Residue-level notes on a nanobody directed at a glyoxalase-like domain protein from Amycolatopsis

The surface covered by the binder is a patch of strands and adjoining loops on a glyoxalase-like domain protein from Amycolatopsis; the sequence shown may be one domain of a longer protein. The patch is mixed in character. Met7, Phe31, Pro47 and Phe49 offer nonpolar surface, Tyr87 adds an aromatic ring, Asp30 and Asp34 carry negative charge, and Thr6, Gln39, Ser41 and Arg105 present polar or charged groups. The loop at Gly43 exposes backbone that a binder can reach.

Target sequence: MSDGITMFVMETHNWGKTAKFLQRVGFSLDFETDHNSGQLSNGDGAPVFVVEVPENQEPRTAVVVAVPDESVDAELDVVTQFEDTHYGTREMTVRDPDGRIWTLRAPK

The binder is a nanobody of 115 residues, numbered sequentially along the chain rather than by an antibody scheme.

Starting binder sequence: EVQLVESGGGLVQAGESLRLSCAASGSISSAKLLGWYRQPPGKQREGVAAILIGGMIVYAESVKGRFAISKANAKNTVYLQMNSLRPEDTAVYYCKVLRGGRDYWGQGTQVTVSS

A model of the two together, with the target as the first chain:
């Protein structure tokens, strides 16, 4: 059971260009770090957190789904089991039938 | 409508600590962002720390390890613990809440760190 989509995490090779693109599309810059990442949002919709990744890493966009606890369906195709992130969250990654990566975020 | 009041600023010597508080007139539990920004003398306002949706915490690299953001939902208050302060941390510190698609800002509190 899930509590819905809470945000998207968008990887990029160029923070500045991606942030400008989102602003042209209608997002506002909510918070910018000093190391090429930040949150953008548009009204009451789910925010997007944009983060720069190394050139040798294919940038991905992950849907982040809030789940009520770490007890998830055993049939999920798990990429990474629940772990603490450097952002202070508990997250798991899973793969959908088309190979897309989804992030499941549980309360700490 | 949310009103924000920062407090806890002041004059301190390098190496000392300060704790900033931001009291909100309404609930902060549903905010998409609870943040601290600062404006150093003669510079643009810059992000310092934020609690994002889902409890995700981010920091400016320049303050990571020295500053800690936290909140108390029951008190509608956001905090910034600032340790090992440096003269470069001198700025007006502002609290920001993003709720209901709207930004709410406090009036700011001055932090001055002398060497």
């Amino acid at each position: 059971m899930s509590d819905g989509i809470t945000m998207f995490v968008m990887e990029t090779h160029n923070w500045g260009k991606t942030a400008k693109f989102l602003q042209r599309v209608g997002f506002s810059l909510d918070f910018e770090t000093d190391h090429n990442s930040g949150q953008l949002s548009n009204g009451d919709g789910a925010p997007v957190f944009v983060v720069e990744v190394p050139e040798n890493q294919e940038p991905r966009t992950a849907v982040v789904v809030a789940v009520p606890d770490e007890s998830v369906d055993a049939e999920l195709d798990v990429v990474t089991q629940f772990e603490d992130t450097h952002y202070g969250t508990r997250e798991m990654t899973v793969r959908d039938p088309d190979g897309r990566i989804w992030t499941l975020r549980a309360p700490k | 409508e949310v009103q924000l009041v920062e407090s806890g600023g002041g004059l301190v010597q390098a190496g000392e600590s300060l704790r900033l508080s931001c009291a909100a007139s309404g609930s902060i539990s549903s905010a998409k962002l609870l943040g601290w920004y600062r404006q150093p003398p003669g510079k643009q306002r810059e992000g310092v720390a934020a609690i994002l949706i889902g409890g995700m915490i981010v920091y400016a690299e320049s303050v990571k390890g020295r500053f800690a953001i936290s909140k108390a939902n029951a008190k509608n208050t956001v905090y910034l613990q600032m340790n090992s302060l440096r003269p470069e941390d001198t700025a007006v510190y502002y609290c920001k809440v993003l709720r209901g698609g709207r930004d709410y800002w406090g009036q700011g509190t001055q932090v001055t760190v002398s060497s």

All structures and outcomes here are computed, none is measured, and each statement about binding is a prediction resting on a score for a modelled interface. In the starting model, CDR2 supplies most of the nonpolar contact: binder Leu52, Ile53, Met56 and Val58 lie against target Met7, Phe31, Pro47, Phe49 and Tyr87. In CDR1, binder Leu33 covers target Asp30 and Phe31, while binder Lys32 reaches the loop around target Gly43. In CDR3, binder Lys96 hydrogen-bonds to the backbone of target Asp30, and binder Leu98 rests against the same residue. Each variant below is compared with the best design so far, called the template.

The first variant carries Tyr59→Phe, in CDR2. In the template, Tyr59 sits at the edge of the interface and makes only slight contact with target Thr33 and His35. On this prediction, the substitution would make binding weaker, so the template is kept. Phe59 grazes target Phe31 and Asp34 instead, and the backbone hydrogen bond from binder Ser62 to target Asp34 disappears. That loss may contribute, but contacts this faint do not really explain the result.

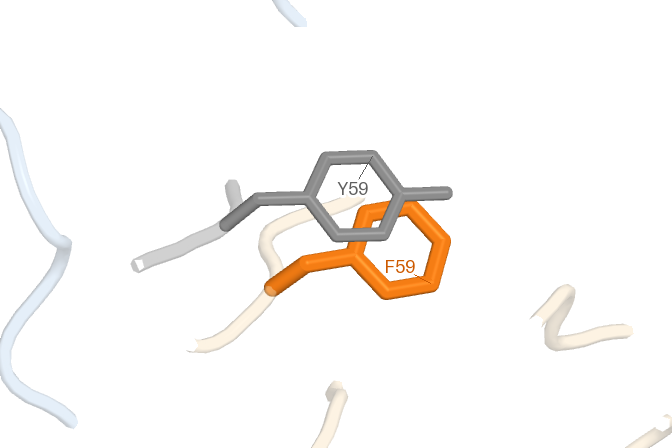
Close-up of Tyr59→Phe, with the old side chain in gray and the new one in orange; no target residue, which would be blue, is close enough to be drawn. These views use one predicted model apiece and draw its polar contacts as dashes; the text follows the consensus of the predictions, so the two can differ.

The next variant carries Leu98→Tyr, in CDR3. Leu98 packs against target Asp30. Where this substitution is made, the binder's predicted affinity slips by a large margin, and the template is unchanged. Tyr98 leaves Asp30 and lies against target Ser41. Binder Lys32 loses its hydrogen bond to the backbone of target Gly43, and binder Glu61 comes close to target Asp34, which has the same charge. A plausible reason is that the bulkier aromatic side chain does not fit where leucine sat and disturbs its neighbors.

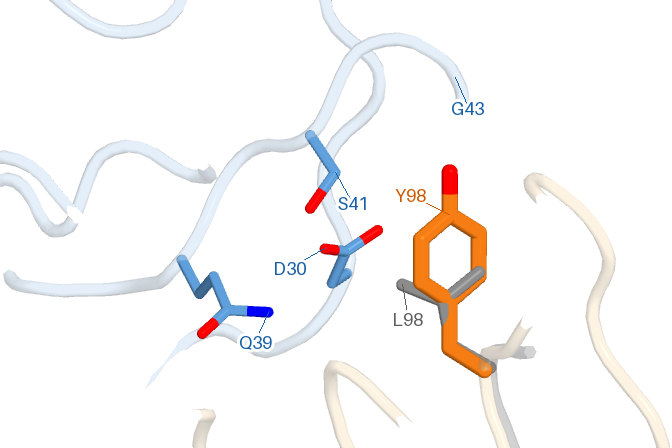
Close-up of Leu98→Tyr, with target Asp30, Gln39, Ser41 and Gly43.

Leu98→Val addresses the same position, again starting from leucine packed on target Asp30. The substitution appears beneficial to binding in the prediction, and the variant becomes the template. Val98 keeps the contact with Asp30, and no other contact is recorded as changing. Valine is smaller than leucine but still nonpolar, so a slightly easier fit is a reasonable inference, though the contacts themselves do not demonstrate it.

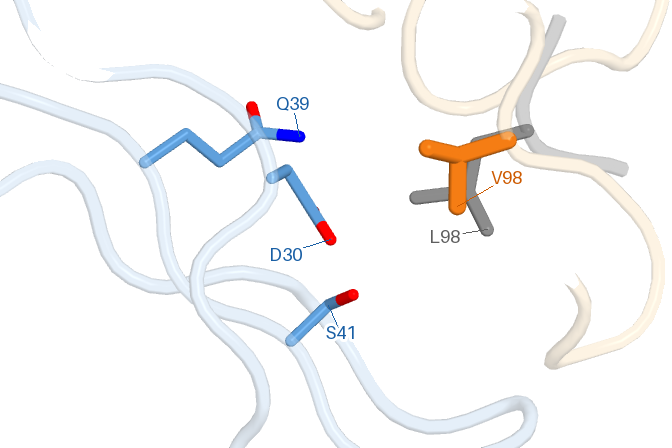
Close-up of Leu98→Val, with target Asp30, Gln39 and Ser41.

Gly55→Arg places a long, charged side chain in CDR2. Gly55 has no side chain and only brushes target Tyr87, Gly88 and Thr89. If this substitution is made, binding to the target is likely to be much poorer, and the template stays with glycine. Arg55 does no more than brush the same three residues. Elsewhere, binder Glu61 gains a hydrogen bond to target His35, while binder Ser62 loses its backbone hydrogen bond to target Asp34. The added bulk apparently brings no useful contact of its own.

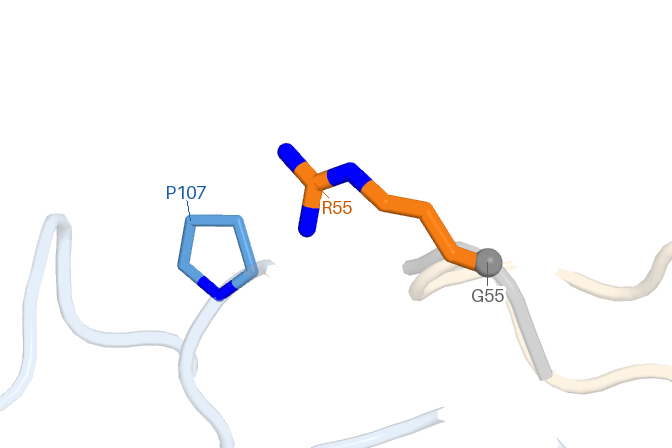
Close-up of Gly55→Arg, with target Pro107.

The next variant combines Ile53→Ser + Ile57→Glu + Val98→Leu. In the template, Ile53 packs on target Met7 and Pro47 and makes a backbone hydrogen bond to target Arg105; Ile57 pairs backbone to backbone with target Tyr87; and Val98 packs on target Asp30. On this prediction, the three substitutions together would make binding weaker, and none is carried forward. Ser53 gains hydrogen bonds to target Thr6, including its backbone, and a backbone hydrogen bond to target Gln39. It keeps those to Arg105 and the packing on Pro47, but loses Met7. Glu57 retains the backbone pairing, Leu98 still packs on Asp30, and binder Ser62 again loses its hydrogen bond to target Asp34. The new polar contacts may not repay the lost nonpolar one, but the shares of the three substitutions cannot be separated.

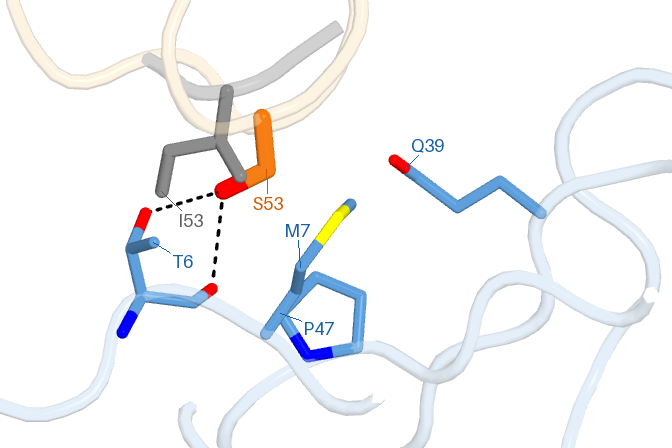
Close-up of Ile53→Ser, with target Thr6, Met7, Gln39 and Pro47.

Met56→Val shortens a CDR2 side chain that, in the template, packs on target Met7, Phe49, Tyr87 and Arg105. Where it is made, the binder's affinity is predicted to slip severely, so methionine stays. The model finds no dependable placement for this variant, and no new contacts can be described. Valine is shorter than methionine and probably cannot reach all four of these residues.

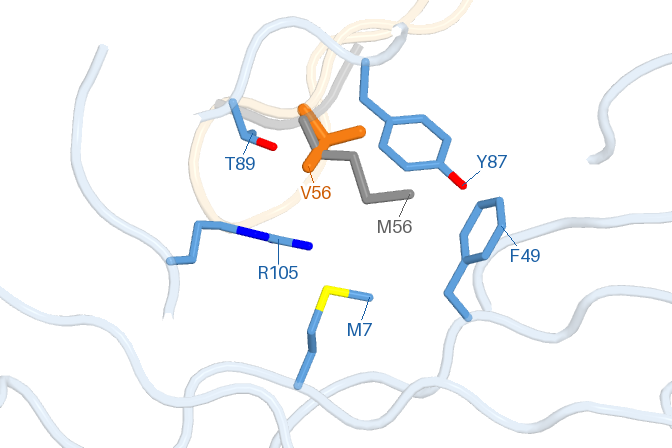
Close-up of Met56→Val, with target Met7, Phe49, Tyr87, Thr89 and Arg105.

Gly54→Ser + Tyr59→Met + Gly101→Asn alters two positions in CDR2 and one in CDR3. All three old residues touch the target only lightly: Gly54 near Thr89 and Arg105, Tyr59 near Thr33 and His35, and Gly101 near Gly43 and Asp44. The combination appears beneficial to binding in the prediction, and all three substitutions enter the template. Ser54 now hydrogen-bonds to target Thr6 and packs on Arg105, and Asn101 hydrogen-bonds to the backbone of Gly43. Met59 only grazes His35. Binder Lys32 shifts too, gaining a hydrogen bond and packing at target Ser41 while giving up its contacts with Asp44 and the backbone of Gly45. Polar side chains where glycine had none may account for the gain, although no single substitution can be credited.

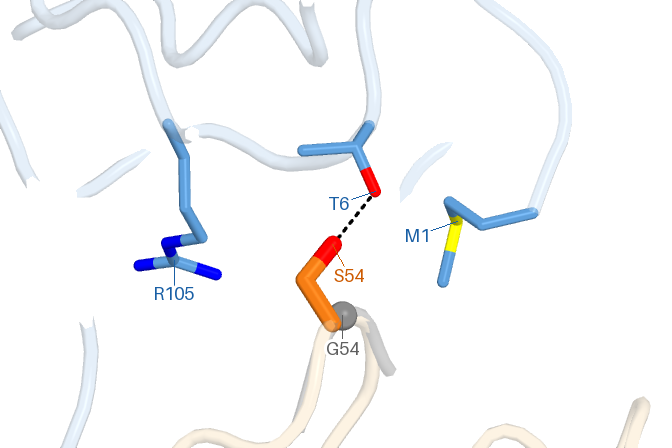
Close-up of Gly54→Ser, with target Met1, Thr6 and Arg105.

Ala50→Ser + Ile53→Asp + Ser54→Thr falls entirely within CDR2. In the template, Ala50 packs on target Phe31, Ile53 packs on target Met7 and makes a backbone hydrogen bond to Arg105, and Ser54 hydrogen-bonds to Thr6 and packs on Arg105. If these substitutions are made together, binding is likely to be far poorer, and the template is retained. The prediction does not settle on a pose, so the new contacts are unknown. A charged aspartate in place of isoleucine beside Met7 is a likely liability, but the other two changes may share the blame.

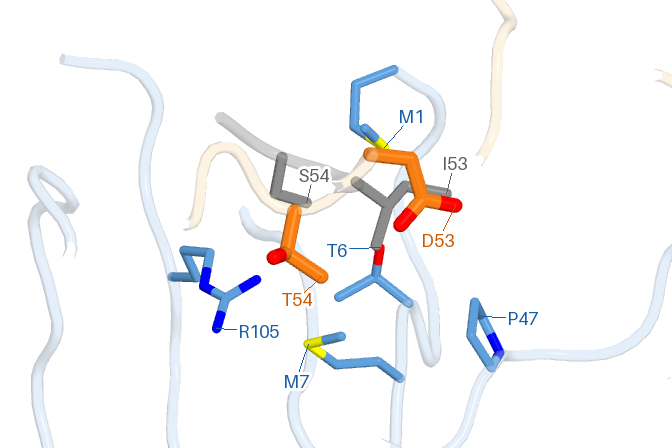
Close-up of Ser54→Thr and Ile53→Asp, with the variant laid onto the earlier design's pose and target Met1, Thr6, Met7, Pro47 and Arg105 shown.

Lys32→Asn + Leu52→Ile + Ser54→Gly spans CDR1 and CDR2. Lys32 makes a backbone hydrogen bond to target Gln39, and its side chain engages Ser41 and the backbone of Gly43; Leu52 packs on target Gln39 and Phe49; Ser54 engages Thr6 and Arg105. On this prediction, the combination would make binding much weaker, and the template does not change. Asn32 keeps only the backbone hydrogen bond to Gln39. Ile52 packs as leucine did, Gly54 falls back to faint contact with Thr89 and Arg105, and binder Met56 no longer packs on Arg105. The shorter Asn32 and the bare Gly54 both give up side-chain contacts, a loss that may underlie the drop.

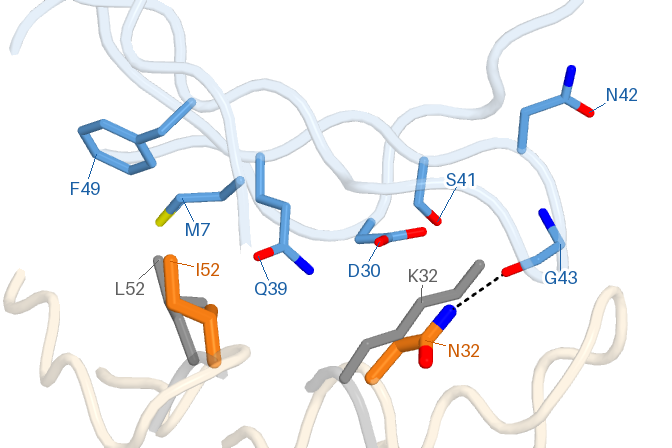
Close-up of Lys32→Asn and Leu52→Ile, with target Met7, Asp30, Gln39, Ser41, Asn42, Gly43 and Phe49.

Leu52→Tyr + Ser54→Tyr + Val98→Asn puts two aromatic residues into CDR2 and a polar one into CDR3. The old residues are Leu52 on target Gln39 and Phe49, Ser54 on Thr6 and Arg105, and Val98 on Asp30. Where all three are made, predicted affinity slips a long way, and the substitutions are dropped. No trustworthy pose emerges from which to read contacts. Two large rings in place of smaller side chains may overfill the interface, but this variant cannot show which change matters most.

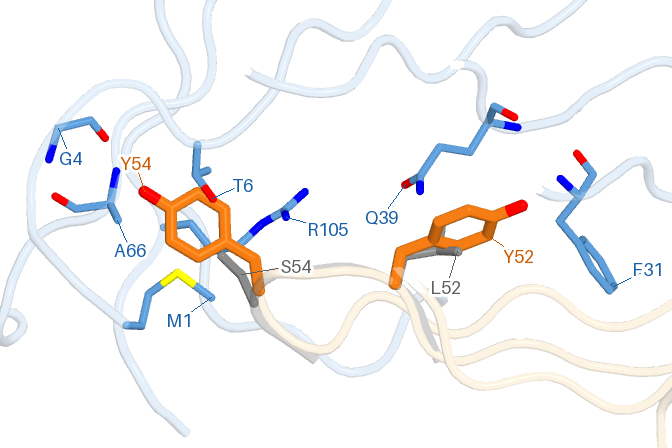
Close-up of Ser54→Tyr and Leu52→Tyr, with the variant laid onto the earlier design's pose and target Met1, Gly4, Thr6, Phe31, Gln39, Ala66 and Arg105 shown.

Ile53→Arg + Ser54→Gly + Gly55→Ile changes three consecutive CDR2 residues. Ile53 packs on target Met7 with a backbone hydrogen bond to Arg105, Ser54 engages Thr6 and Arg105, and Gly55 skims Tyr87, Gly88 and Thr89. The set appears detrimental to binding in the prediction, and the template stands. Arg53 hydrogen-bonds to Thr6 and its backbone and packs on Pro47, but loses both Met7 and the hydrogen bond to Arg105. Gly54 has no lasting contact, while Ile55 packs on Thr89. The new contacts apparently do not compensate for those given up, and the individual effects remain unresolved.

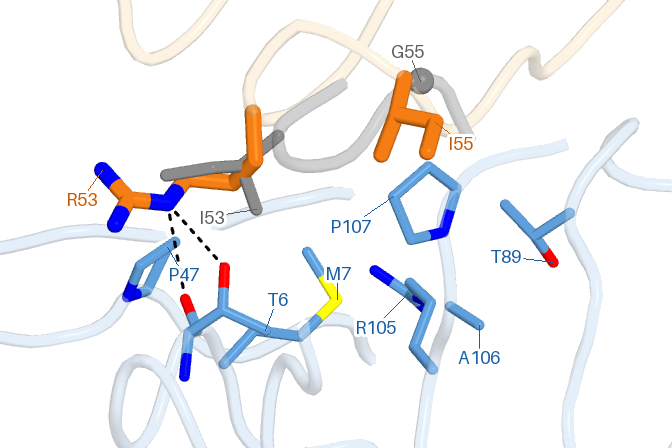
Close-up of Ile53→Arg and Gly55→Ile, with target Thr6, Met7, Pro47, Thr89, Arg105, Ala106 and Pro107.

Ile53→Leu + Lys96→Tyr + Val98→Arg pairs a CDR2 change with two in CDR3. Ile53 has the contacts just described, Lys96 hydrogen-bonds to the backbone of target Asp30, and Val98 packs on that same aspartate. If the three are made together, binding is likely to be far poorer, so the template is kept. The modelled placement is too uncertain to list new contacts. Tyr96 lacks the positive charge that lysine holds near acidic Asp30, which may hurt, but the variant does not isolate this effect.

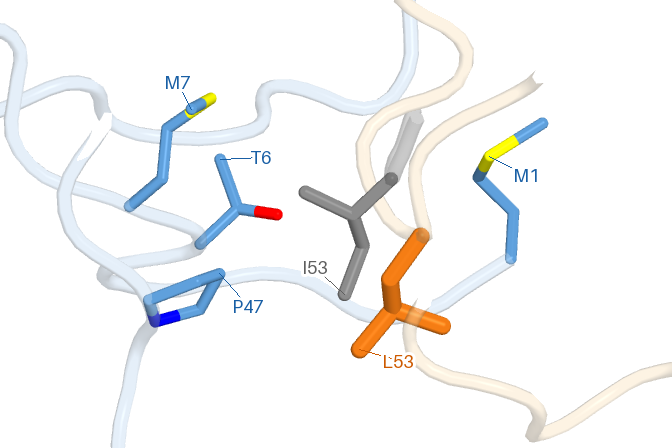
Close-up of Ile53→Leu, with target Met1, Thr6, Met7 and Pro47.

Lys96→Arg tests the lysine position alone and retains its positive charge. Lys96 hydrogen-bonds to the backbone of target Asp30. On this prediction, the substitution would make binding weaker, and lysine remains in the template. Arg96 keeps that hydrogen bond and also packs on Asp30, but binder Val98 loses its own packing there. Binder Asp103 also moves out of the close approach to Asp30, a like-charged neighbor, which might have been expected to help. Perhaps the larger arginine displaces Val98.

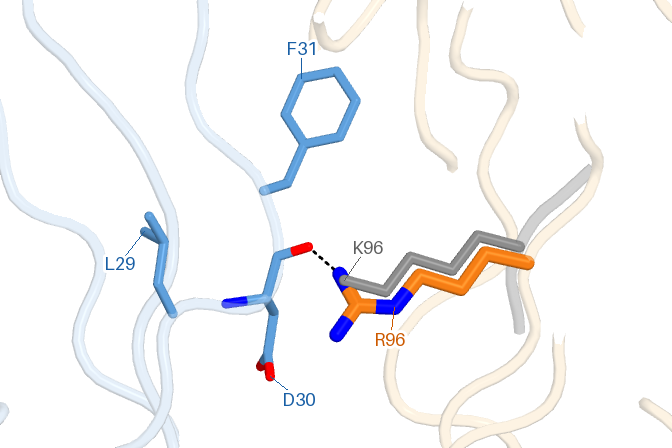
Close-up of Lys96→Arg, with target Leu29, Asp30 and Phe31.

Leu33→Ile, in CDR1, exchanges one nonpolar side chain for another of equal size but different branching. Leu33 packs on target Asp30 and Phe31. Where the substitution is made, the binder's predicted affinity slips, and leucine is retained. Ile33 keeps Asp30 but loses Phe31, and binder Asp103 again moves away from Asp30. The lost nonpolar contact with Phe31 is the likeliest reason.

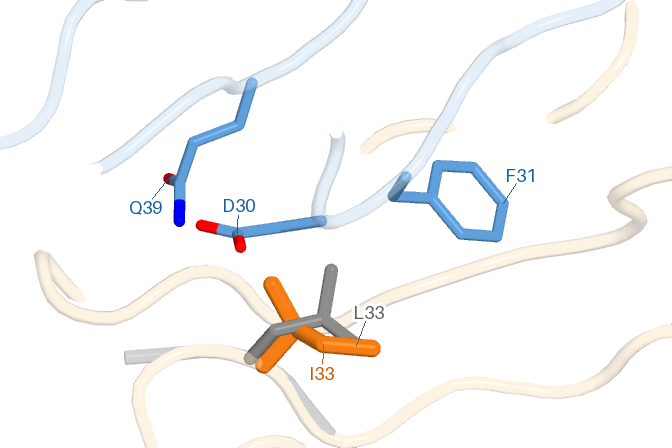
Close-up of Leu33→Ile, with target Asp30, Phe31 and Gln39.

Leu33→Asp puts a negative charge at the same CDR1 position, in place of the leucine that packs on target Asp30 and Phe31. This substitution appears strongly detrimental to binding in the prediction, and the template is unaltered. The model offers no firm pose. An acidic side chain facing acidic Asp30 and nonpolar Phe31 is poorly matched to both, which plausibly explains the large drop.

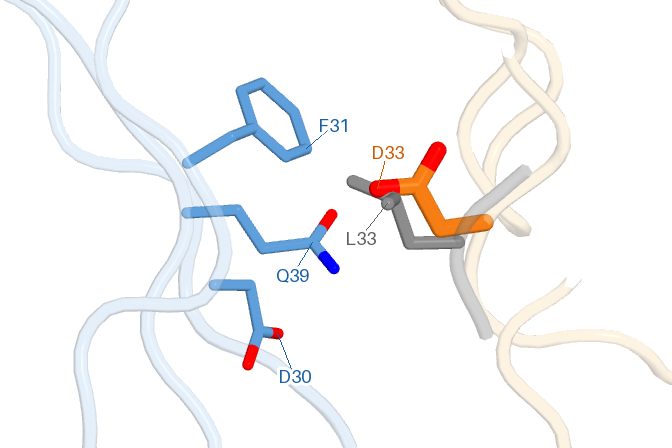
Close-up of Leu33→Asp, with target Asp30, Phe31 and Gln39.

Ile53→Val trims the CDR2 residue that packs on target Met7 and makes a backbone hydrogen bond to Arg105. If it is made, binding to the target is likely to be better, and valine joins the template. Val53 packs on Thr6, Met7 and Pro47 and keeps the hydrogen bond to Arg105. Binder Leu52 gains contact with Met7, and binder Ser54 gains packing on Thr6. The smaller nonpolar side chain may let this stretch of CDR2 sit closer to the target.

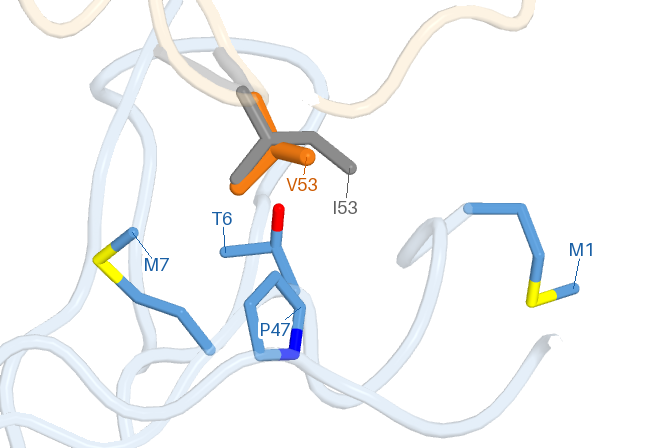
Close-up of Ile53→Val, with target Met1, Thr6, Met7 and Pro47.

Val58→Met enlarges a CDR2 side chain that packs on target Phe31, Thr33, Phe49 and Tyr87. On this prediction, the substitution would make binding much weaker, and valine stays. Met58 touches the same four residues, but binder Ser54 loses its packing on Thr6 and binder Ser62 loses a hydrogen bond to Asp34. The longer side chain may strain an already filled site, although the listed contacts do not fully account for so large a drop.

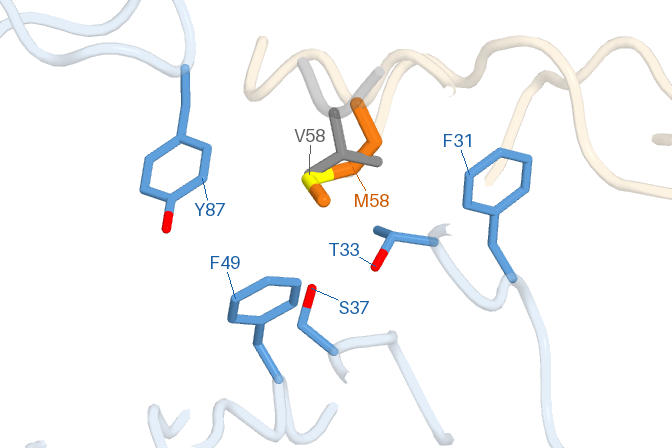
Close-up of Val58→Met, with target Phe31, Thr33, Ser37, Phe49 and Tyr87.

With the series complete, the best design is the template carrying Ile53→Val, Gly54→Ser, Tyr59→Met, Leu98→Val and Gly101→Asn. It is predicted to bind far better than the starting binder, and its modelled interface is confident.

Final binder sequence: EVQLVESGGGLVQAGESLRLSCAASGSISSAKLLGWYRQPPGKQREGVAAILVSGMIVMAESVKGRFAISKANAKNTVYLQMNSLRPEDTAVYYCKVVRGNRDYWGQGTQVTVSS

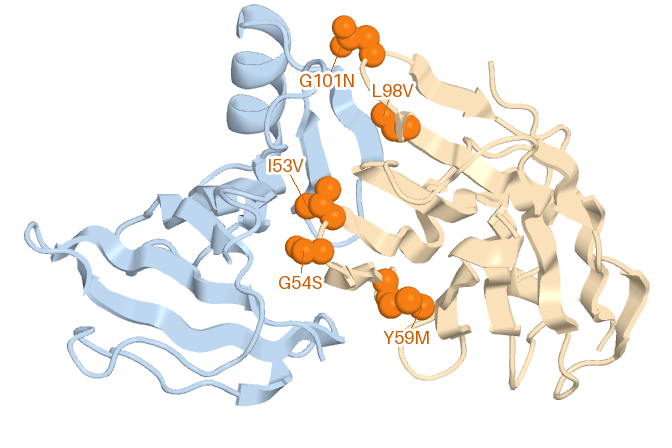
The whole final complex, with the target in pale blue, the binder in pale orange, and the side chains that differ from the start as orange spheres.

Taken together, the predictions favor a binder that meets this target with a compact nonpolar center and a polar rim. At the center, position 33 favors leucine, which covers target Asp30 and Phe31; isoleucine is predicted to be weaker and aspartate much weaker. Position 56 favors the reach of methionine across Met7, Phe49, Tyr87 and Arg105, whereas position 58 favors the smaller valine. Position 53 favors valine over isoleucine against Thr6, Met7 and Pro47; serine, aspartate, arginine and leucine appear there only in weaker combinations, so their separate effects are uncertain. Position 98 favors valine beside Asp30, with leucine second and tyrosine much worse.

At the rim, lysine at position 96 is favored over arginine for reaching the backbone of Asp30. Lysine at position 32, serine at 54 and asparagine at 101 supply hydrogen bonds to Ser41, Thr6, Arg105 and the backbone of Gly43, but the evidence for each comes from combined changes. Position 59 is less clear: phenylalanine alone is predicted to be weaker than tyrosine, and methionine is accepted only alongside two other substitutions. The predictions advise against arginine at position 55, acidic side chains facing Asp30, and extra bulk at positions 58 and 98. They also suggest that a new hydrogen bond is a poor trade if it costs the nonpolar contact with Met7.